The binder, an antibody Fv, covered a mixed surface on the phage portal protein of Dokdonia sinensis: a helical face rich in charged and amide side chains, a proline-containing stretch beside it, and strands bearing basic residues.

Target sequence: MTGYDSNTYVYKIVDGAGGVPRLLQEIILNPKLSLYMDSKQRFKAKTRTGNPLKIGNVKFVAKTTTIEPTLVPIWFSNIGASDYVTPLPSERDEIIQIFNDCQAVVLKYRNLEDENFYVPEFVRFYNKECY

Starting design: VH: QVQLVQSGAEVKKPGSSVKVSCKASGYTFTKYPMHWVRQAPGQGLEWIGYIYLLADYTEYNQKFKDKATITADESTNTAYMELSSLRSEDTAVYYCARLTTKSNYWGQGTLVTVSS VL: DIQMTQSPSTLSASVGDRVTITCSASSSVYLLHWYQQKPGKAPKLLIYTIDRLASGVPARFSGSGSGTEFTLTISSLQPDDFATYYCHQRNIRSSTFGQGTKVEVK

Structure prediction before any mutation:
Amino acid sequence: MTGYDSNTYVYKIVDGAGGVPRLLQEIILNPKLSLYMDSKQRFKAKTRTGNPLKIGNVKFVAKTTTIEPTLVPIWFSNIGASDYVTPLPSERDEIIQIFNDCQAVVLKYRNLEDENFYVPEFVRFYNKECY
Amino acid sequence: QVQLVQSGAEVKKPGSSVKVSCKASGYTFTKYPMHWVRQAPGQGLEWIGYIYLLADYTEYNQKFKDKATITADESTNTAYMELSSLRSEDTAVYYCARLTTKSNYWGQGTLVTVSS
Amino acid sequence: DIQMTQSPSTLSASVGDRVTITCSASSSVYLLHWYQQKPGKAPKLLIYTIDRLASGVPARFSGSGSGTEFTLTISSLQPDDFATYYCHQRNIRSSTFGQGTKVEVK
């Protein structure tokens, strides 16, 4: 598939989470390391202050609060060859810790800027360059 | 600024339970795991586990799986750790902590004393 | 689970001394951190990821090592440095502290 499109989903058991299956999107399927995703839409209130309006000696300031969605991917992987998946941590160095048995991972990612770290690209690199 | 404020000290009898709270502020509570760590008097640090609400995930040190229950309430930004079947060797200071790679934030600690 | 062993357990030193504390892991560690703790206080992060200095930590502290063997060095001990030091590994399923090294006045 060119990129991922969210059309393929699978039930997975999350290790340590009580055995209830979770429906996850398949992102990368590979015998070494597969990647799955759950997305949560988060809503944040943002308040904006309008320009002051003066009527007589009194100033008025309008405040508008809007609810704005944010989408946060939550990555899951089959760490270890099992039918179970585990949530990947959010930080690059935590992910390197999990896969530090592959020296190529440490060499490539240790000094990468955090804004350039992308989990799907990491998993593709691991599958290509490790074992 | 990130702050973690824990509930006050507790004195408990053997066999009872205790629930320690940790109220977080200054960051998006669900985005980062909240860890629990204990330290018995004169002893080192022991990791108990964490809760990671964004992933609906809780992990425990195997030593504490039958002792500790970690929960959280997103609406109040508060994490909880409950200890069951208390024994004298559970006497310790219990910390909550937000542990990231580059920065750590610790609660002030909660002394739990288990004595007859 | 990864076992973390510090050496020495206690170290007597004078102001100005070079202090070296070692940490040995039962298997390879990348997320290796060093903490300082004073009585009645929560631990304070000194070094993260083997050799990276935490914000606000004096440059006399440094870390080194790789694989299973790691070292915390204080190049010239100051009065504020008498404390207990812990190494710490963190992984998604486990987190292990060393047993601690108390640095005390000689």

Structures and outcomes alike were computed, so every statement about binding is a prediction rather than a measurement. Numbering runs sequentially along each chain. Binder residues are labelled heavy-chain or light-chain, and all others belong to the target. Each mutant was made from the template, the best design so far, and compared with it.

The first mutant was light-chain Arg93Gln. The arginine had packed against Asp15, formed a salt bridge with it and hydrogen-bonded to Thr86. With this edit, predicted binding came out weaker than the template's. Glutamine kept no lasting contact, probably because it is shorter and uncharged.

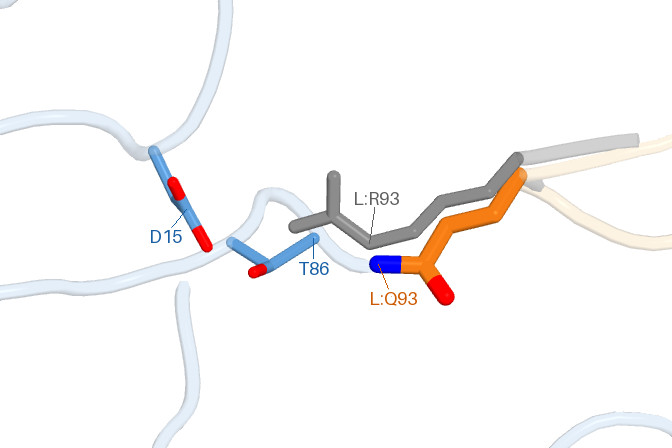
Light-chain Arg93Gln near Asp15 and Thr86, with the old side chain gray, the new one orange and target residues blue. In every panel, a dashed line is a polar contact in that particular model; the text goes by what most predictions agree on, which may be fewer bonds.

Heavy-chain Leu54Phe was combined with light-chain Thr49Arg/Arg93Pro. The leucine had lain against Ile74 and bonded through its backbone to Lys40, the threonine had grazed Asp93 and Arg110, and the arginine had held Asp15 and Thr86. For modelled binding, the combination was very harmful. No reliable placement emerged, so the cause could not be traced.

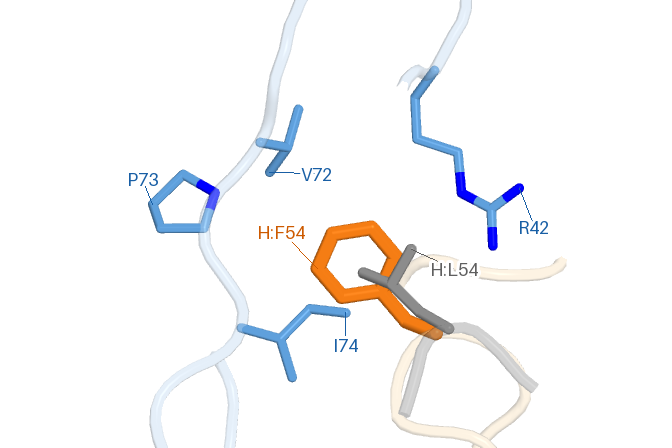
Heavy-chain Leu54Phe with Arg42, Val72, Pro73 and Ile74.

Light-chain Tyr30Phe/Arg93His changed the same arginine and a tyrosine that lay across Asp93, Ile96, Gln97, Asn100, Val106 and Arg110, hydrogen-bonding to Asp93. Introducing the pair decreased predicted affinity. Phenylalanine kept most of the packing but lost Val106 and, lacking a hydroxyl, the Asp93 bond. Histidine touched only Thr86. Either edit could have been responsible.

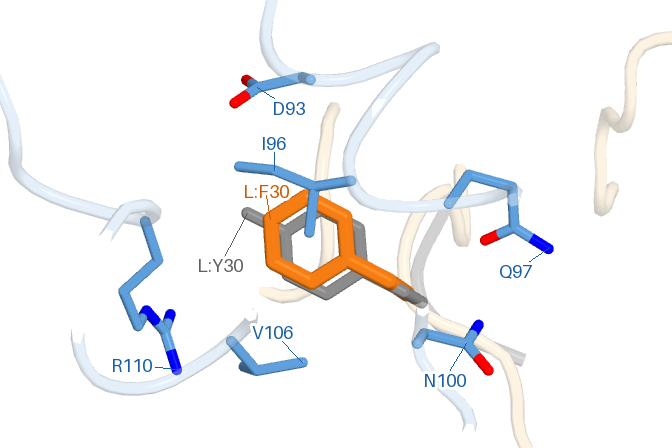
Light-chain Tyr30Phe with Asp93, Ile96, Gln97, Asn100, Val106 and Arg110.

Heavy-chain Ala55Gln came with light-chain Thr49Tyr/Arg93Thr. The alanine had rested on Pro87, its backbone bonded to Arg22; the threonine had skimmed Asp93 and Arg110, and the arginine had paired with Asp15. Computed binding came out far weaker. Glutamine added Ile74 and Leu88, and tyrosine reached Asp93, Ile96 and Arg110, but the Asp15 bridge vanished and the binder shifted. Heavy-chain Thr101 lost its bonds to Glu91, and light-chain Tyr30 its bond to Asp93, which likely outweighed the gains.

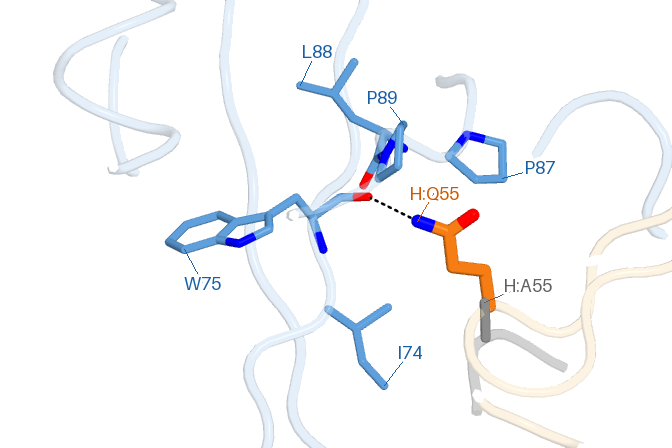
Heavy-chain Ala55Gln with Ile74, Trp75, Pro87, Leu88 and Pro89.

Heavy-chain Tyr52Val replaced a ring that only brushed Leu88 and Ser90. The edit was predicted to be very harmful. Valine made no stable contact, heavy-chain Thr101 lost its backbone bond to Glu91, and light-chain Tyr30 left Val106 and Arg110. The ring may have supported the surrounding loops despite touching little itself.

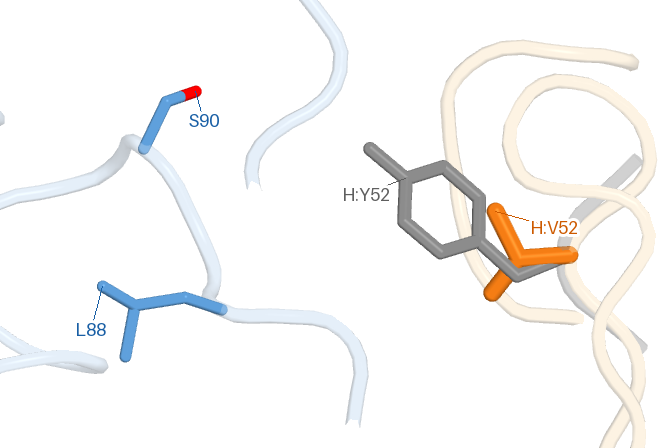
Heavy-chain Tyr52Val with Leu88 and Ser90.

In heavy-chain Thr28Ile/Thr58Val, the first threonine had been clear of the target and the second had grazed Gly16. These edits lowered expected affinity. Their own contacts were unchanged, yet heavy-chain Asp56 lost its salt bridge to Lys40 and light-chain Tyr30 lost Val106, suggesting an indirect effect.

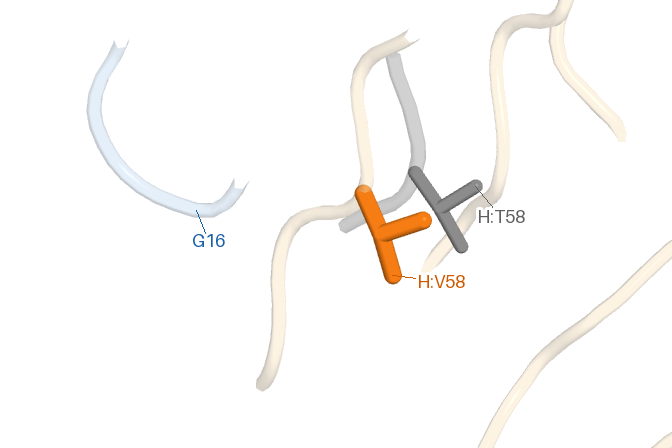
Heavy-chain Thr58Val with Gly16.

Heavy-chain Tyr57Thr joined light-chain Tyr30Trp/Ile92Pro. The old residues had covered, respectively, Val14 and Pro87, the helical face, and Thr86 and Ile98. Modelled binding came out much weaker. Threonine traded Val14 for Gly16, proline kept only Ile98, and tryptophan only Gln97. The larger ring perhaps fitted the helical face poorly, though it was not tested alone.

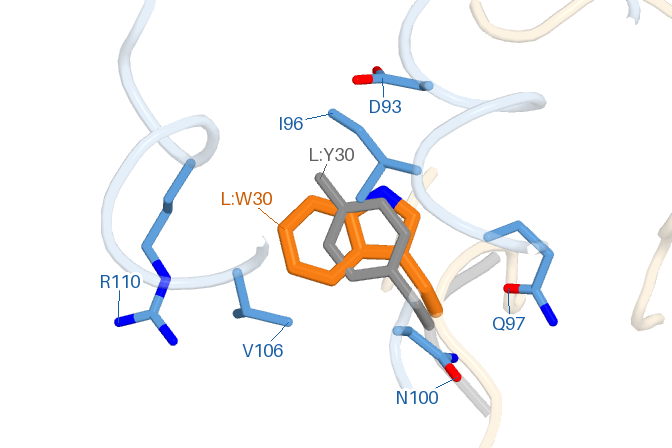
Light-chain Tyr30Trp with Asp93, Ile96, Gln97, Asn100, Val106 and Arg110.

Heavy-chain Thr28Ile, at a position then off the interface, was tried with light-chain Leu31Gly/Ile92Val. The leucine had packed against Asp93, Glu94 and Gln97, and the isoleucine against Thr86 and Ile98. For predicted binding, the set was harmful. Valine kept both partners, but glycine scarcely met the helix, and light-chain Tyr30 lost Asp93's hydrogen bond. Removing the leucine side chain was a plausible cause.

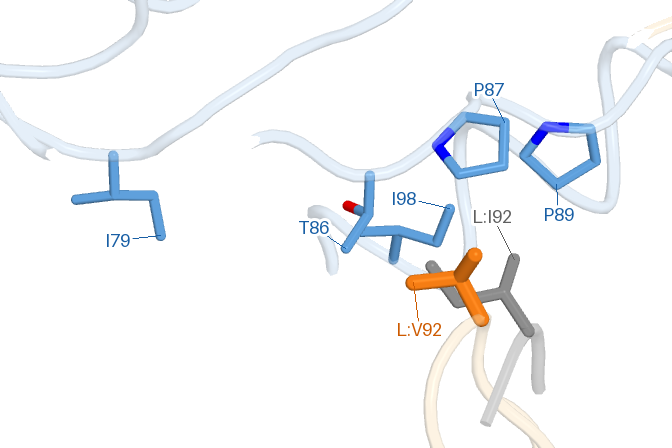
Light-chain Ile92Val with Ile79, Thr86, Pro87, Pro89 and Ile98.

Heavy-chain Lys102Leu accompanied light-chain Ser28Asn/Arg93Asp. The lysine and arginine had formed salt bridges with Asp114 and Asp15, while the serine had skirted Gln97 and Asn100. Introducing these edits sharply decreased computed affinity. The model found no dependable arrangement. Removing both positive charges and putting an acid near Asp15 may have contributed.

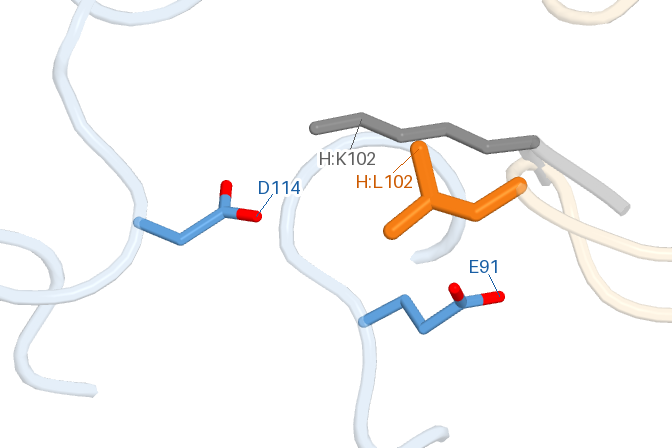
Heavy-chain Lys102Leu with Glu91 and Asp114, the mutant laid onto the template's pose.

Light-chain Val29Thr altered a residue in faint contact with Gln97 and Asn100. Predicted binding came out stronger, and this mutant became the template. Threonine's contact remained faint, while heavy-chain Tyr57 gained a bond to the Asp15 backbone. A hydroxyl might suit the nearby amides, but the local contacts did not explain the gain.

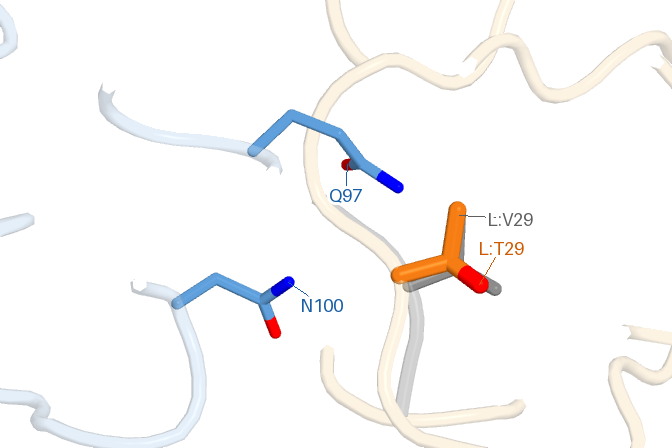
Light-chain Val29Thr with Gln97 and Asn100.

Heavy-chain Leu54Gly and light-chain Arg93His removed the side chains that met Ile74 and Asp15, respectively. For modelled binding they were about inconsequential, and the template stayed. Histidine merely grazed Thr86, but the glycine backbone bonded to Arg22, and heavy-chain Lys31, Tyr52 and Ala55 gained Val72, Pro87 and Phe76. That repacking may have offset the lost salt bridge.

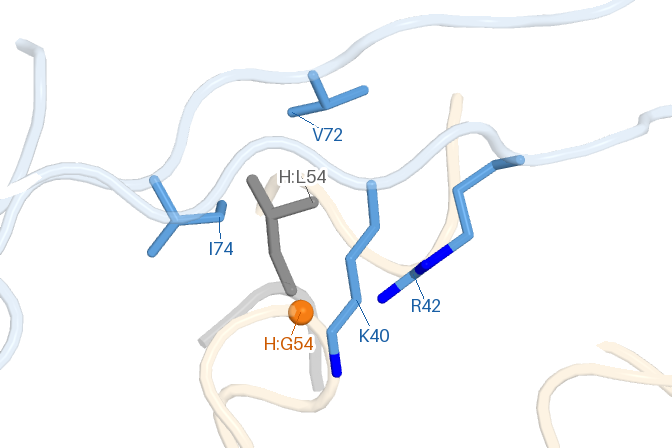
Heavy-chain Leu54Gly with Lys40, Arg42, Val72 and Ile74.

Heavy-chain Tyr52Gln/Leu54Gly was paired with light-chain Asp51Tyr. The tyrosine had brushed Leu88 and Ser90, the leucine had met Ile74, and the aspartate had bridged to Arg110. These edits greatly reduced predicted affinity, leaving no trustworthy model of the complex. Since the glycine had been tolerated earlier, the lost ring and acid were likelier causes.

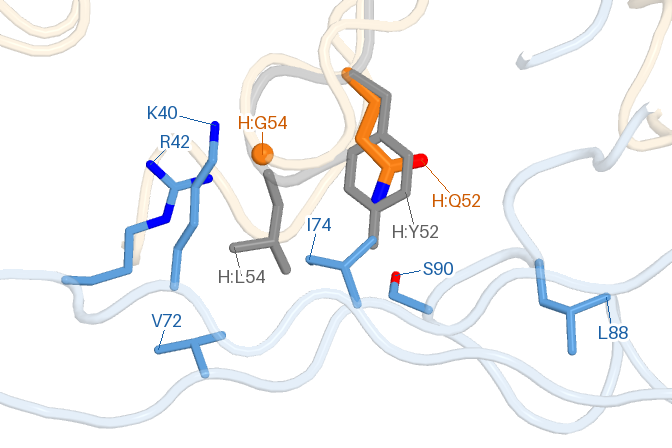
Heavy-chain Tyr52Gln/Leu54Gly with Lys40, Arg42, Val72, Ile74, Leu88 and Ser90.

Heavy-chain Tyr52Trp and light-chain Gln89Thr changed residues at the fringes of Leu88 and Ser90, and of Gln97, respectively. Computed binding came out stronger, and both edits were carried forward. Tryptophan spread over Pro87, Leu88 and Pro89, a nonpolar stretch suited to a broad ring. The new threonine hydrogen-bonded to Gln97, as now did light-chain Thr29 and the backbone of light-chain Arg90. Either edit could have supplied the gain.

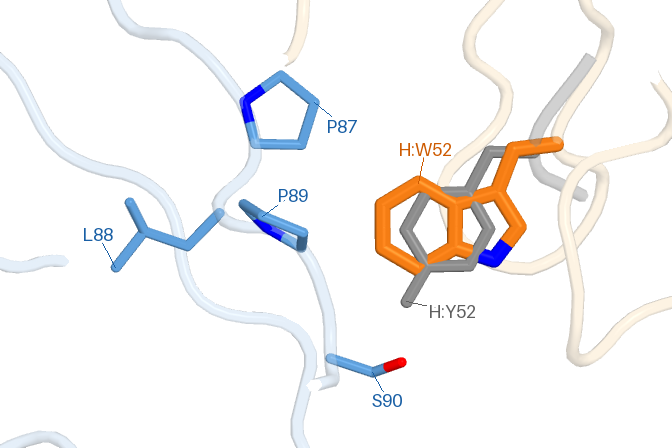
Heavy-chain Tyr52Trp with Pro87, Leu88, Pro89 and Ser90.

Heavy-chain Thr28Asp/Thr100Lys came with light-chain Ile92Tyr. The first threonine had no regular partner, the second grazed Glu91, and the isoleucine rested on Thr86. The set was predicted to be beneficial and became the template. Aspartate formed a salt bridge with Arg42, which heavy-chain Thr30 also bonded. Lysine packed against Glu91, and tyrosine covered Ile79, Thr86, Pro89 and Ile98. Matched charges and fuller packing probably helped, though their shares were unknown.

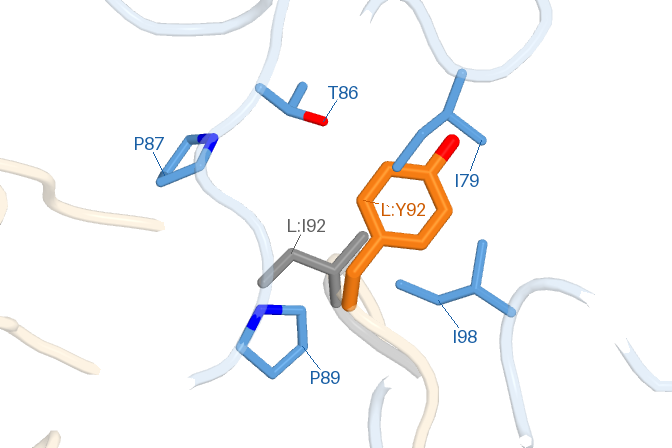
Light-chain Ile92Tyr with Ile79, Thr86, Pro87, Pro89 and Ile98.

Heavy-chain Asp28Val/Tyr32Phe was combined with light-chain Arg90Tyr. The aspartate had paired with Arg42, the tyrosine had skimmed Ser90, and the arginine had bridged to Glu91 and Glu94. Introducing these edits decreased expected affinity. Valine and phenylalanine stood clear of the target, while the new tyrosine packed on Glu94 and kept the backbone bond to Gln97. The missing salt bridges were the likely cost.

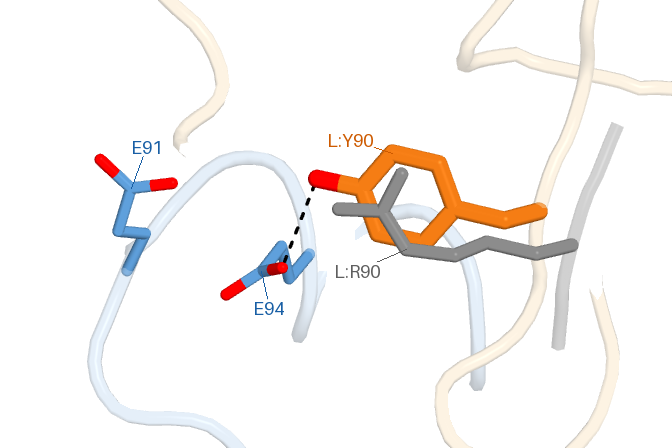
Light-chain Arg90Tyr with Glu91 and Glu94.

Heavy-chain Tyr32Asn/Ala55Trp/Asp56Tyr replaced a tyrosine near Ser90, an alanine on Pro87 and an aspartate; the latter two had backbone bonds to Arg22. Predicted binding came out weaker. Tryptophan packed widely, against Arg22, Asp38, Ile74, Phe76 and Pro87, but both backbone bonds disappeared and the other new residues found no partner. The added bulk apparently did not compensate.

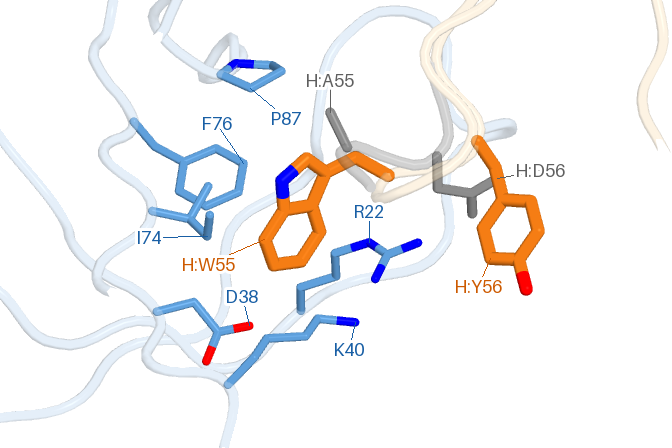
Heavy-chain Ala55Trp/Asp56Tyr with Arg22, Asp38, Lys40, Ile74, Phe76 and Pro87, the template laid onto the new pose.

Heavy-chain Tyr57His changed a ring that lay on Val14 and Pro87. For computed binding the edit was about inconsequential, and it was not kept. Histidine retained only Pro87, suggesting that the Val14 contact mattered little.

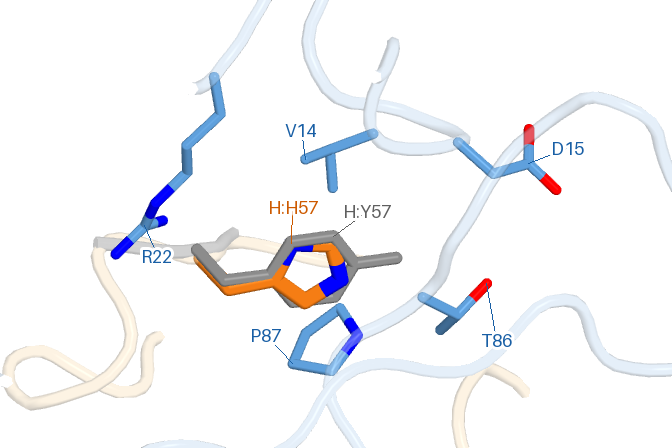
Heavy-chain Tyr57His with Val14, Asp15, Arg22, Thr86 and Pro87.

The best design overall carried heavy-chain Thr28Asp/Tyr52Trp/Thr100Lys and light-chain Val29Thr/Gln89Thr/Ile92Tyr. Its predicted binding was far stronger than the starting design's, with a confidently modelled interface.

Final design: VH: QVQLVQSGAEVKKPGSSVKVSCKASGYDFTKYPMHWVRQAPGQGLEWIGYIWLLADYTEYNQKFKDKATITADESTNTAYMELSSLRSEDTAVYYCARLKTKSNYWGQGTLVTVSS VL: DIQMTQSPSTLSASVGDRVTITCSASSSTYLLHWYQQKPGKAPKLLIYTIDRLASGVPARFSGSGSGTEFTLTISSLQPDDFATYYCHTRNYRSSTFGQGTKVEVK

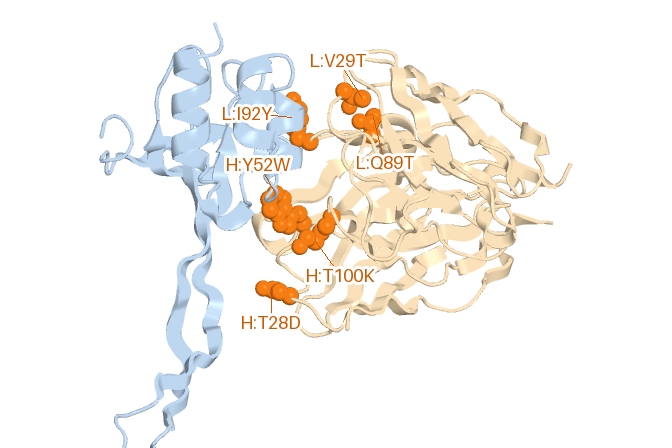
The whole final complex, target pale blue and binder pale orange, with side chains that differ from the start as orange spheres.

The predictions favored large aromatics at heavy-chain 52 and light-chain 92, over the Pro87 to Pro89 stretch and Ile98. On the helical face they favored light-chain Tyr30 and Leu31, with threonines at light-chain 29 and 89 bonding to Gln97 and heavy-chain Thr101 bonding to Glu91. They also favored complementary charges: acids at heavy-chain 28 and light-chain 51 for Arg42 and Arg110, lysines at heavy-chain 100 and 102 for Glu91 and Asp114, and arginines at light-chain 90 for Glu91 and Glu94 and at light-chain 93 for Asp15. Much of this evidence came from combined edits.

The predictions argued against removing the ring at heavy-chain 52, giving up salt bridges without compensation, and adding bulk around heavy-chain 55 at the expense of existing hydrogen bonds.